Interviewer: The target is a cupin domain-containing protein from Sphingomonas: MVVIDEAATRVREAPPHGNLGMSTAWRITDRVPGRTMEFRRRTLDRGAAIGVHRIDHDEVYQVVSGEGEVTSDGTTRRVGAGMTVYLYAGAEVGIAQRGVKPLALTISYPLAVPVR

The starting antibody Fv is: VH: QVQLVQSGAEVKKPGASVKVSCKASGYTSTYYYMHWVRQAPGQGLEWMGETYFDDGLTTYNEKFKGKATMTRDTSTSTAYMELSSLRSEDTAVYYCTIKTEFPFYFAYWGQGTLVTVSS VL: DIVMTQTPLSLSVTPGQPASISCRSSQSLLDDDGVSSLEWYLQKPGQSPKLLIYKASNRYSGVPDRFSGSGSGTDFTLKISRVEAEDVGVYYCFQGRALPRTFGQGTKLEIK

Where do they meet?

Designer: Around the target's P16 to M22 and R46 to A49 loops, and nearby arginines. HC and LC mark the binder's heavy and light chains, each numbered sequentially; unlabelled residues are the target's. Every structure and outcome here is a model prediction, so experiments might disagree.

Interviewer: HC Y31 rests against R98, and HC T100 grazes L20. Do HC Y31E and HC T100F help or harm predicted binding?

Designer: They harm it. The glutamate adds a salt bridge to R98, while the phenylalanine still only grazes L20. Those contacts don't explain the loss, and either change could be responsible.

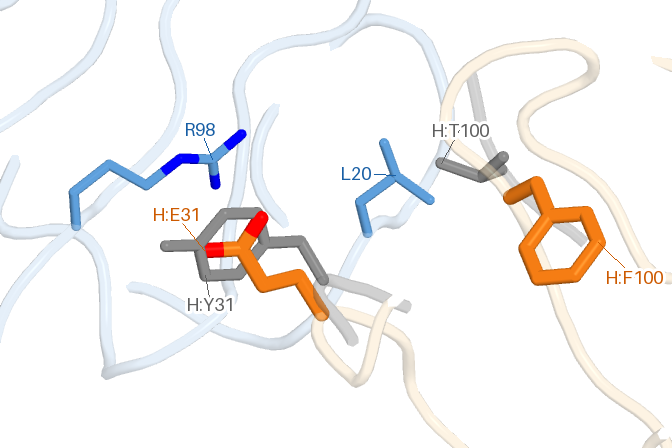
HC Y31E and HC T100F beside R98 and L20, with old side chains gray, new ones orange and target residues blue. Throughout, dashed lines are the polar contacts of just the one model drawn; some don't hold up in repeat predictions, and the text doesn't count them.

Interviewer: HC Y33 lies against G21 and G47 and hydrogen-bonds to the R46 and G47 backbone. LC G96 brushes A14 and N19. Should HC Y33V with LC G96P bind worse than the incumbent, our best design so far?

Designer: Yes, far worse, with no reliable pose predicted. Valine may lack the reach, or proline may distort its loop.

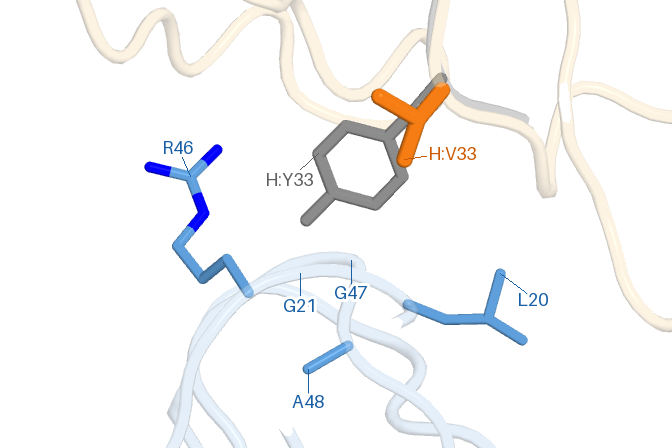
HC Y33V overlaid on the earlier pose, near G21, R46 and G47.

Interviewer: HC K99 hydrogen-bonds to the G18 backbone, and LC D32 forms salt bridges with R27, R40 and R42. Do HC K99S and LC D32W improve or worsen modelled binding?

Designer: They worsen it greatly, leaving the pose uncertain. Tryptophan cannot balance those arginines and serine is much shorter than lysine, so both are suspects.

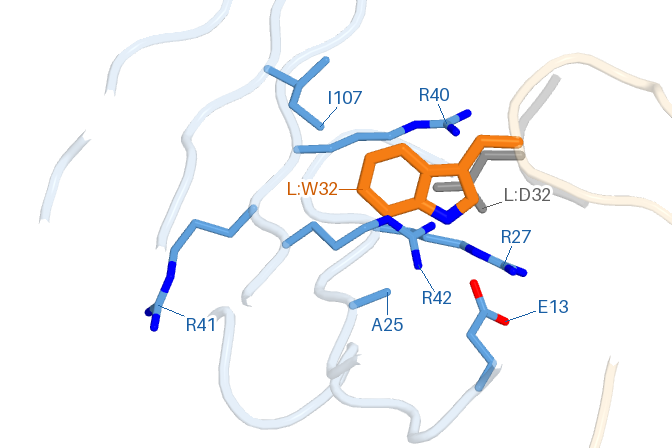
LC D32W overlaid on the earlier pose, near R27, R40 and R42.

Interviewer: Next, HC Y33N replaces that tyrosine beside G47, and LC D33K replaces a hydrogen-bond partner of H17. How does this variant stack up?

Designer: Ahead in predicted binding, so it becomes the incumbent. The asparagine keeps a hydrogen bond to the G47 backbone, and the lysine reaches E59 for a salt bridge while leaning on Y109. HC L57 now touches R46, though LC D32 loses its bridge to R27. The new charge pair may help, but neither change is isolated.

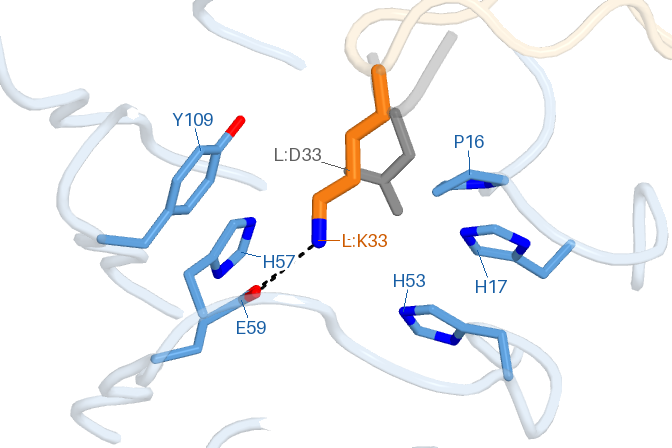
LC D33K with H17, E59 and Y109.

Interviewer: Now HC F102 touches V52, and LC D31 touches P16. Tell me plainly what HC F102L with LC D31F does to predicted binding.

Designer: It harms it severely, and no convincing pose emerges. Phenylalanine may crowd the P16 loop, or leucine may fill less space than the ring it replaces.

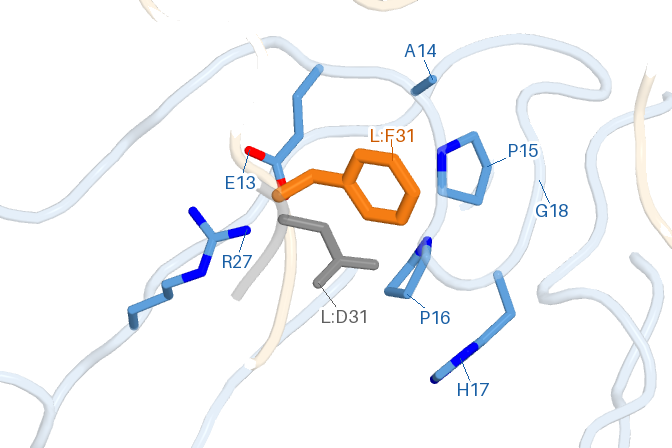
LC D31F beside P16 and H17.

Interviewer: Should HC Y31V alone, replacing the tyrosine against R98, be expected to bind worse?

Designer: Yes, much worse. Valine still touches R98, so the contact alone doesn't explain it. An aromatic face may suit arginine's flat, charged end better, which would also fit the earlier glutamate result.

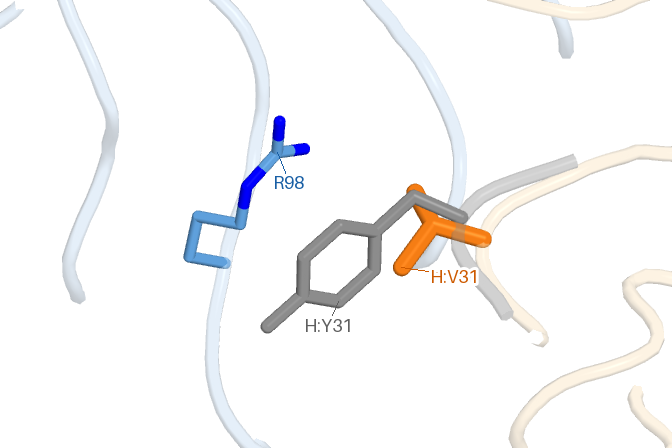
HC Y31V beside R98.

Interviewer: HC N33 bonds to the G47 backbone, and HC F104 contacts H17, G18, L20 and G51. What about HC N33T with HC F104I?

Designer: Computed binding worsens sharply, with no dependable pose. Both new side chains branch next to the backbone, which may fit poorly here, but I can't divide the blame.

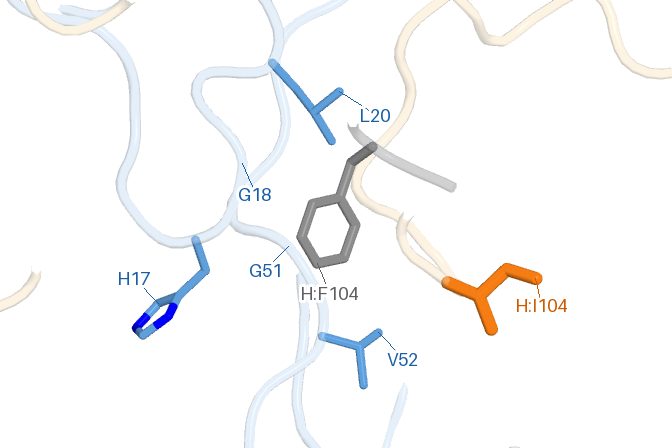
HC F104I overlaid on the earlier pose, near H17, G18, L20 and G51.

Interviewer: LC G96 makes only glancing contact with A14 and N19. Where does LC G96E stand against the incumbent?

Designer: Far behind in the prediction, and without a trustworthy pose. This position probably needs glycine's small size or backbone freedom, consistent with the proline variant.

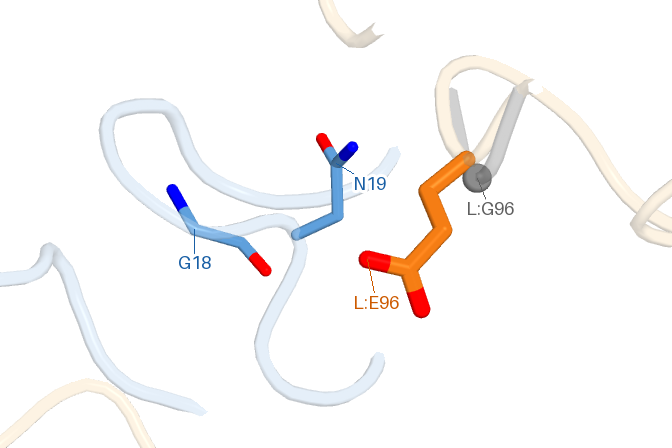
LC G96E overlaid on the earlier pose, near G18 and N19.

Interviewer: HC F104P replaces the ring against the H17 loop, and LC K33E replaces the lysine contacting E59 and Y109. Help or harm?

Designer: They help predicted binding, and both carry forward. Proline keeps contact with G18 and L20, and HC Y105 now meets G18. The glutamate touches and hydrogen-bonds to H17, despite sitting near the like-charged E59. Proline may steady its loop, though the credit is unresolved. Evidently the E59 bridge is dispensable.

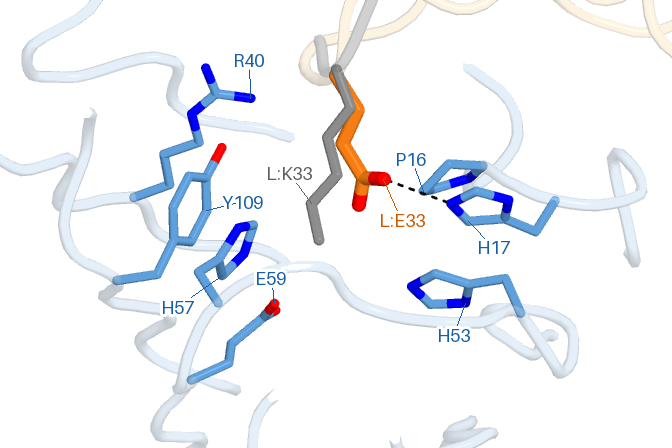
LC K33E with H17, E59 and Y109.

Interviewer: HC N33G removes the side chain bonded to G47, and LC L99V shortens the one against M22. Should this variant bind worse?

Designer: Yes, the prediction is worse. Valine still touches M22, but glycine makes no lasting contact. HC Y52 also loses R46, and LC R101 loses its bond to the N19 backbone. The gap at HC position 33 is a plausible cause.

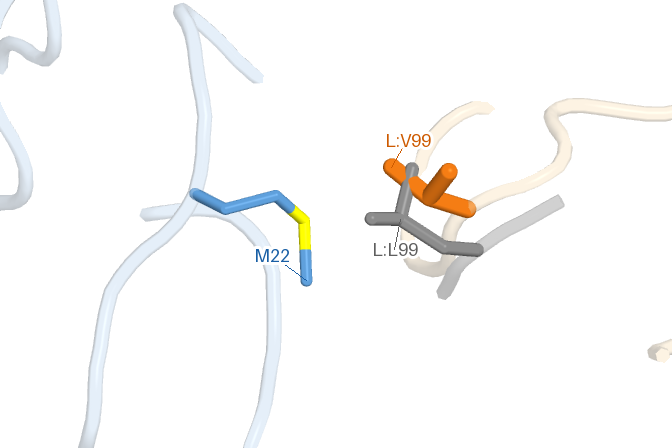
LC L99V beside M22.

Interviewer: Take LC L99V again, beside M22, with HC L57E replacing a leucine against R46. Does modelled binding improve or worsen?

Designer: Neither; the incumbent stays. Glutamate forms a salt bridge with R46, valine keeps M22, and LC R101 again loses its N19 bond. That points toward glycine as the previous variant's problem, although a gain and a loss could cancel here.

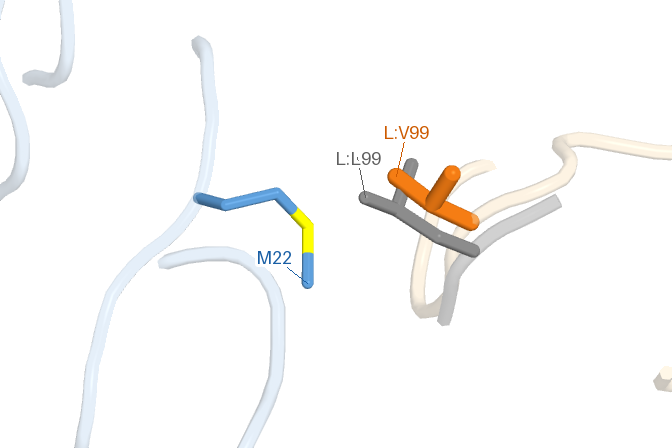
LC L99V with M22, in the variant also carrying HC L57E.

Interviewer: How does HC N33F alone compare, replacing the asparagine bonded to G47?

Designer: It comes out ahead in predicted binding and is the new incumbent. The ring lies against L20, G21 and G47. Glycines leave their backbone exposed, and covering that surface with a flat, nonpolar side chain seems worth more than the hydrogen bond.

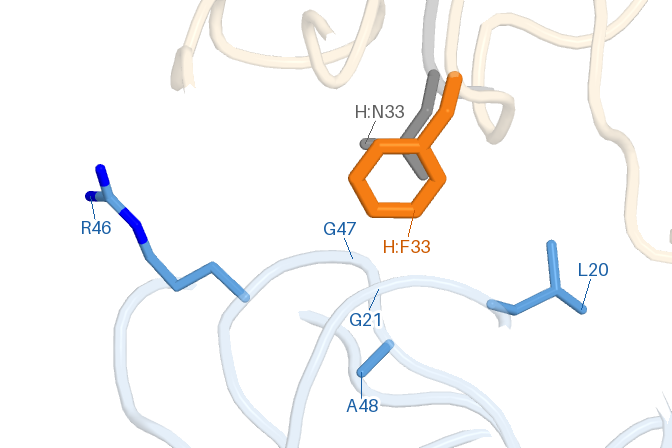
HC N33F with L20, G21 and G47.

Interviewer: HC K99 bonds to G18 and touches L20. LC E33 touches P16 and H17 and hydrogen-bonds to the latter. Do HC K99Y and LC E33P help or harm?

Designer: They harm predicted binding badly. Tyrosine keeps the G18 bond and proline still touches P16 and H17, but both LC position 33 and LC K55 lose their hydrogen bonds to H17. LC D32 loses its backbone bond to R40, and HC Y105 leaves G18. New contacts, from HC F102 to G51 and V52 and from LC D31 to the H17 backbone, apparently don't compensate. Either change could drive this.

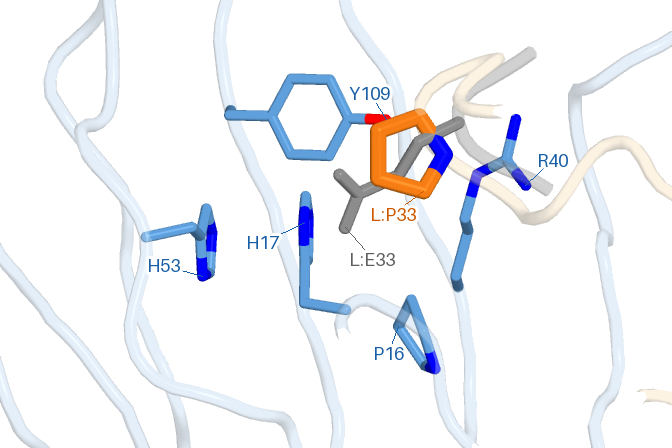
LC E33P beside P16, H17 and R40.

Interviewer: HC L57 touches R46. LC R97 forms a salt bridge with E13 and a backbone bond with A14, but sits near R27. Should HC L57I with LC R97S bind worse?

Designer: No, it should bind about the same, so the incumbent stays. Isoleucine loses R46, which HC D55 now presses against, and LC E33 loses P16. Serine keeps the A14 bond and adds a backbone bond to N19. Relieving repulsion from R27 may offset the lost bridge.

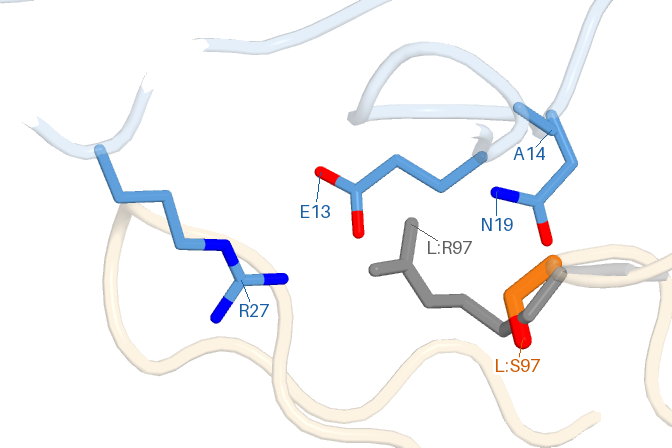
LC R97S with E13, A14, N19 and R27.

Interviewer: LC D32 bridges R40 and R42, and LC E33 contacts P16 and H17. Do LC D32E and LC E33D improve or worsen predicted binding?

Designer: Neither, really, and they aren't kept. Glutamate preserves both bridges. Aspartate holds the H17 hydrogen bond and trades packing for a bridge to R40, while HC F102 gains V52. Charge seems to matter more than length here.

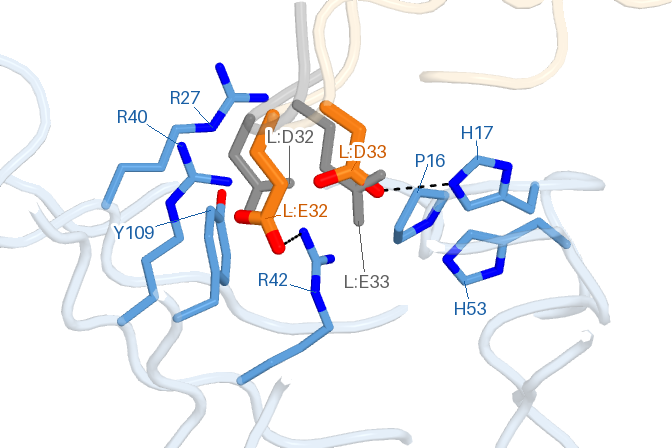
LC D32E and LC E33D with H17, R40 and R42.

Interviewer: Which design is best overall?

Designer: The one carrying HC Y33F, HC F104P and LC D33E relative to the start. It is predicted to bind far better than the start, with a confidently modelled interface: VH: QVQLVQSGAEVKKPGASVKVSCKASGYTSTYYFMHWVRQAPGQGLEWMGETYFDDGLTTYNEKFKGKATMTRDTSTSTAYMELSSLRSEDTAVYYCTIKTEFPPYFAYWGQGTLVTVSS VL: DIVMTQTPLSLSVTPGQPASISCRSSQSLLDDEGVSSLEWYLQKPGQSPKLLIYKASNRYSGVPDRFSGSGSGTDFTLKISRVEAEDVGVYYCFQGRALPRTFGQGTKLEIK

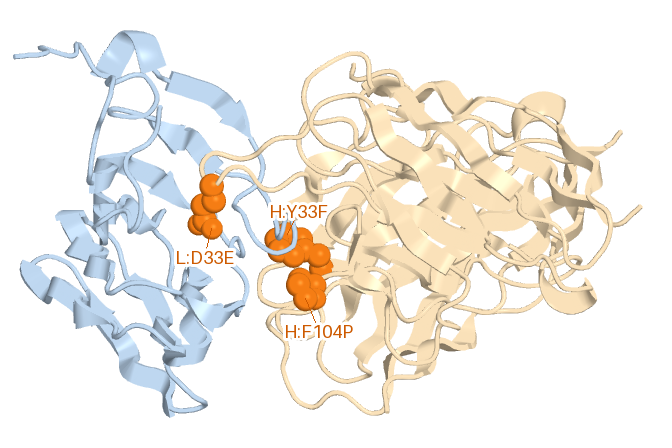
The final complex, with the target pale blue, the binder pale orange and side chains that differ from the start as orange spheres.

Interviewer: So what does this target want from a binder?

Designer: The predictions favor aromatic rings at HC 33, over L20, G21 and G47, and at HC 31, against R98. They favor an acid at LC 32 for R40 and R42, and hydrogen bonds to H17 from LC 33 and LC K55. HC K99 and HC P104 sit well against G18 and L20, though neither is tested alone. HC 57, LC 97 and LC 99 look more tolerant.

The clearest things to avoid are valine at HC 31 and glutamate in place of LC G96. Paired changes also caution against glycine or branched side chains at HC 33, bulky rings at LC 31 and LC 32, and proline at LC 33. An added salt bridge is no guarantee of better predicted binding.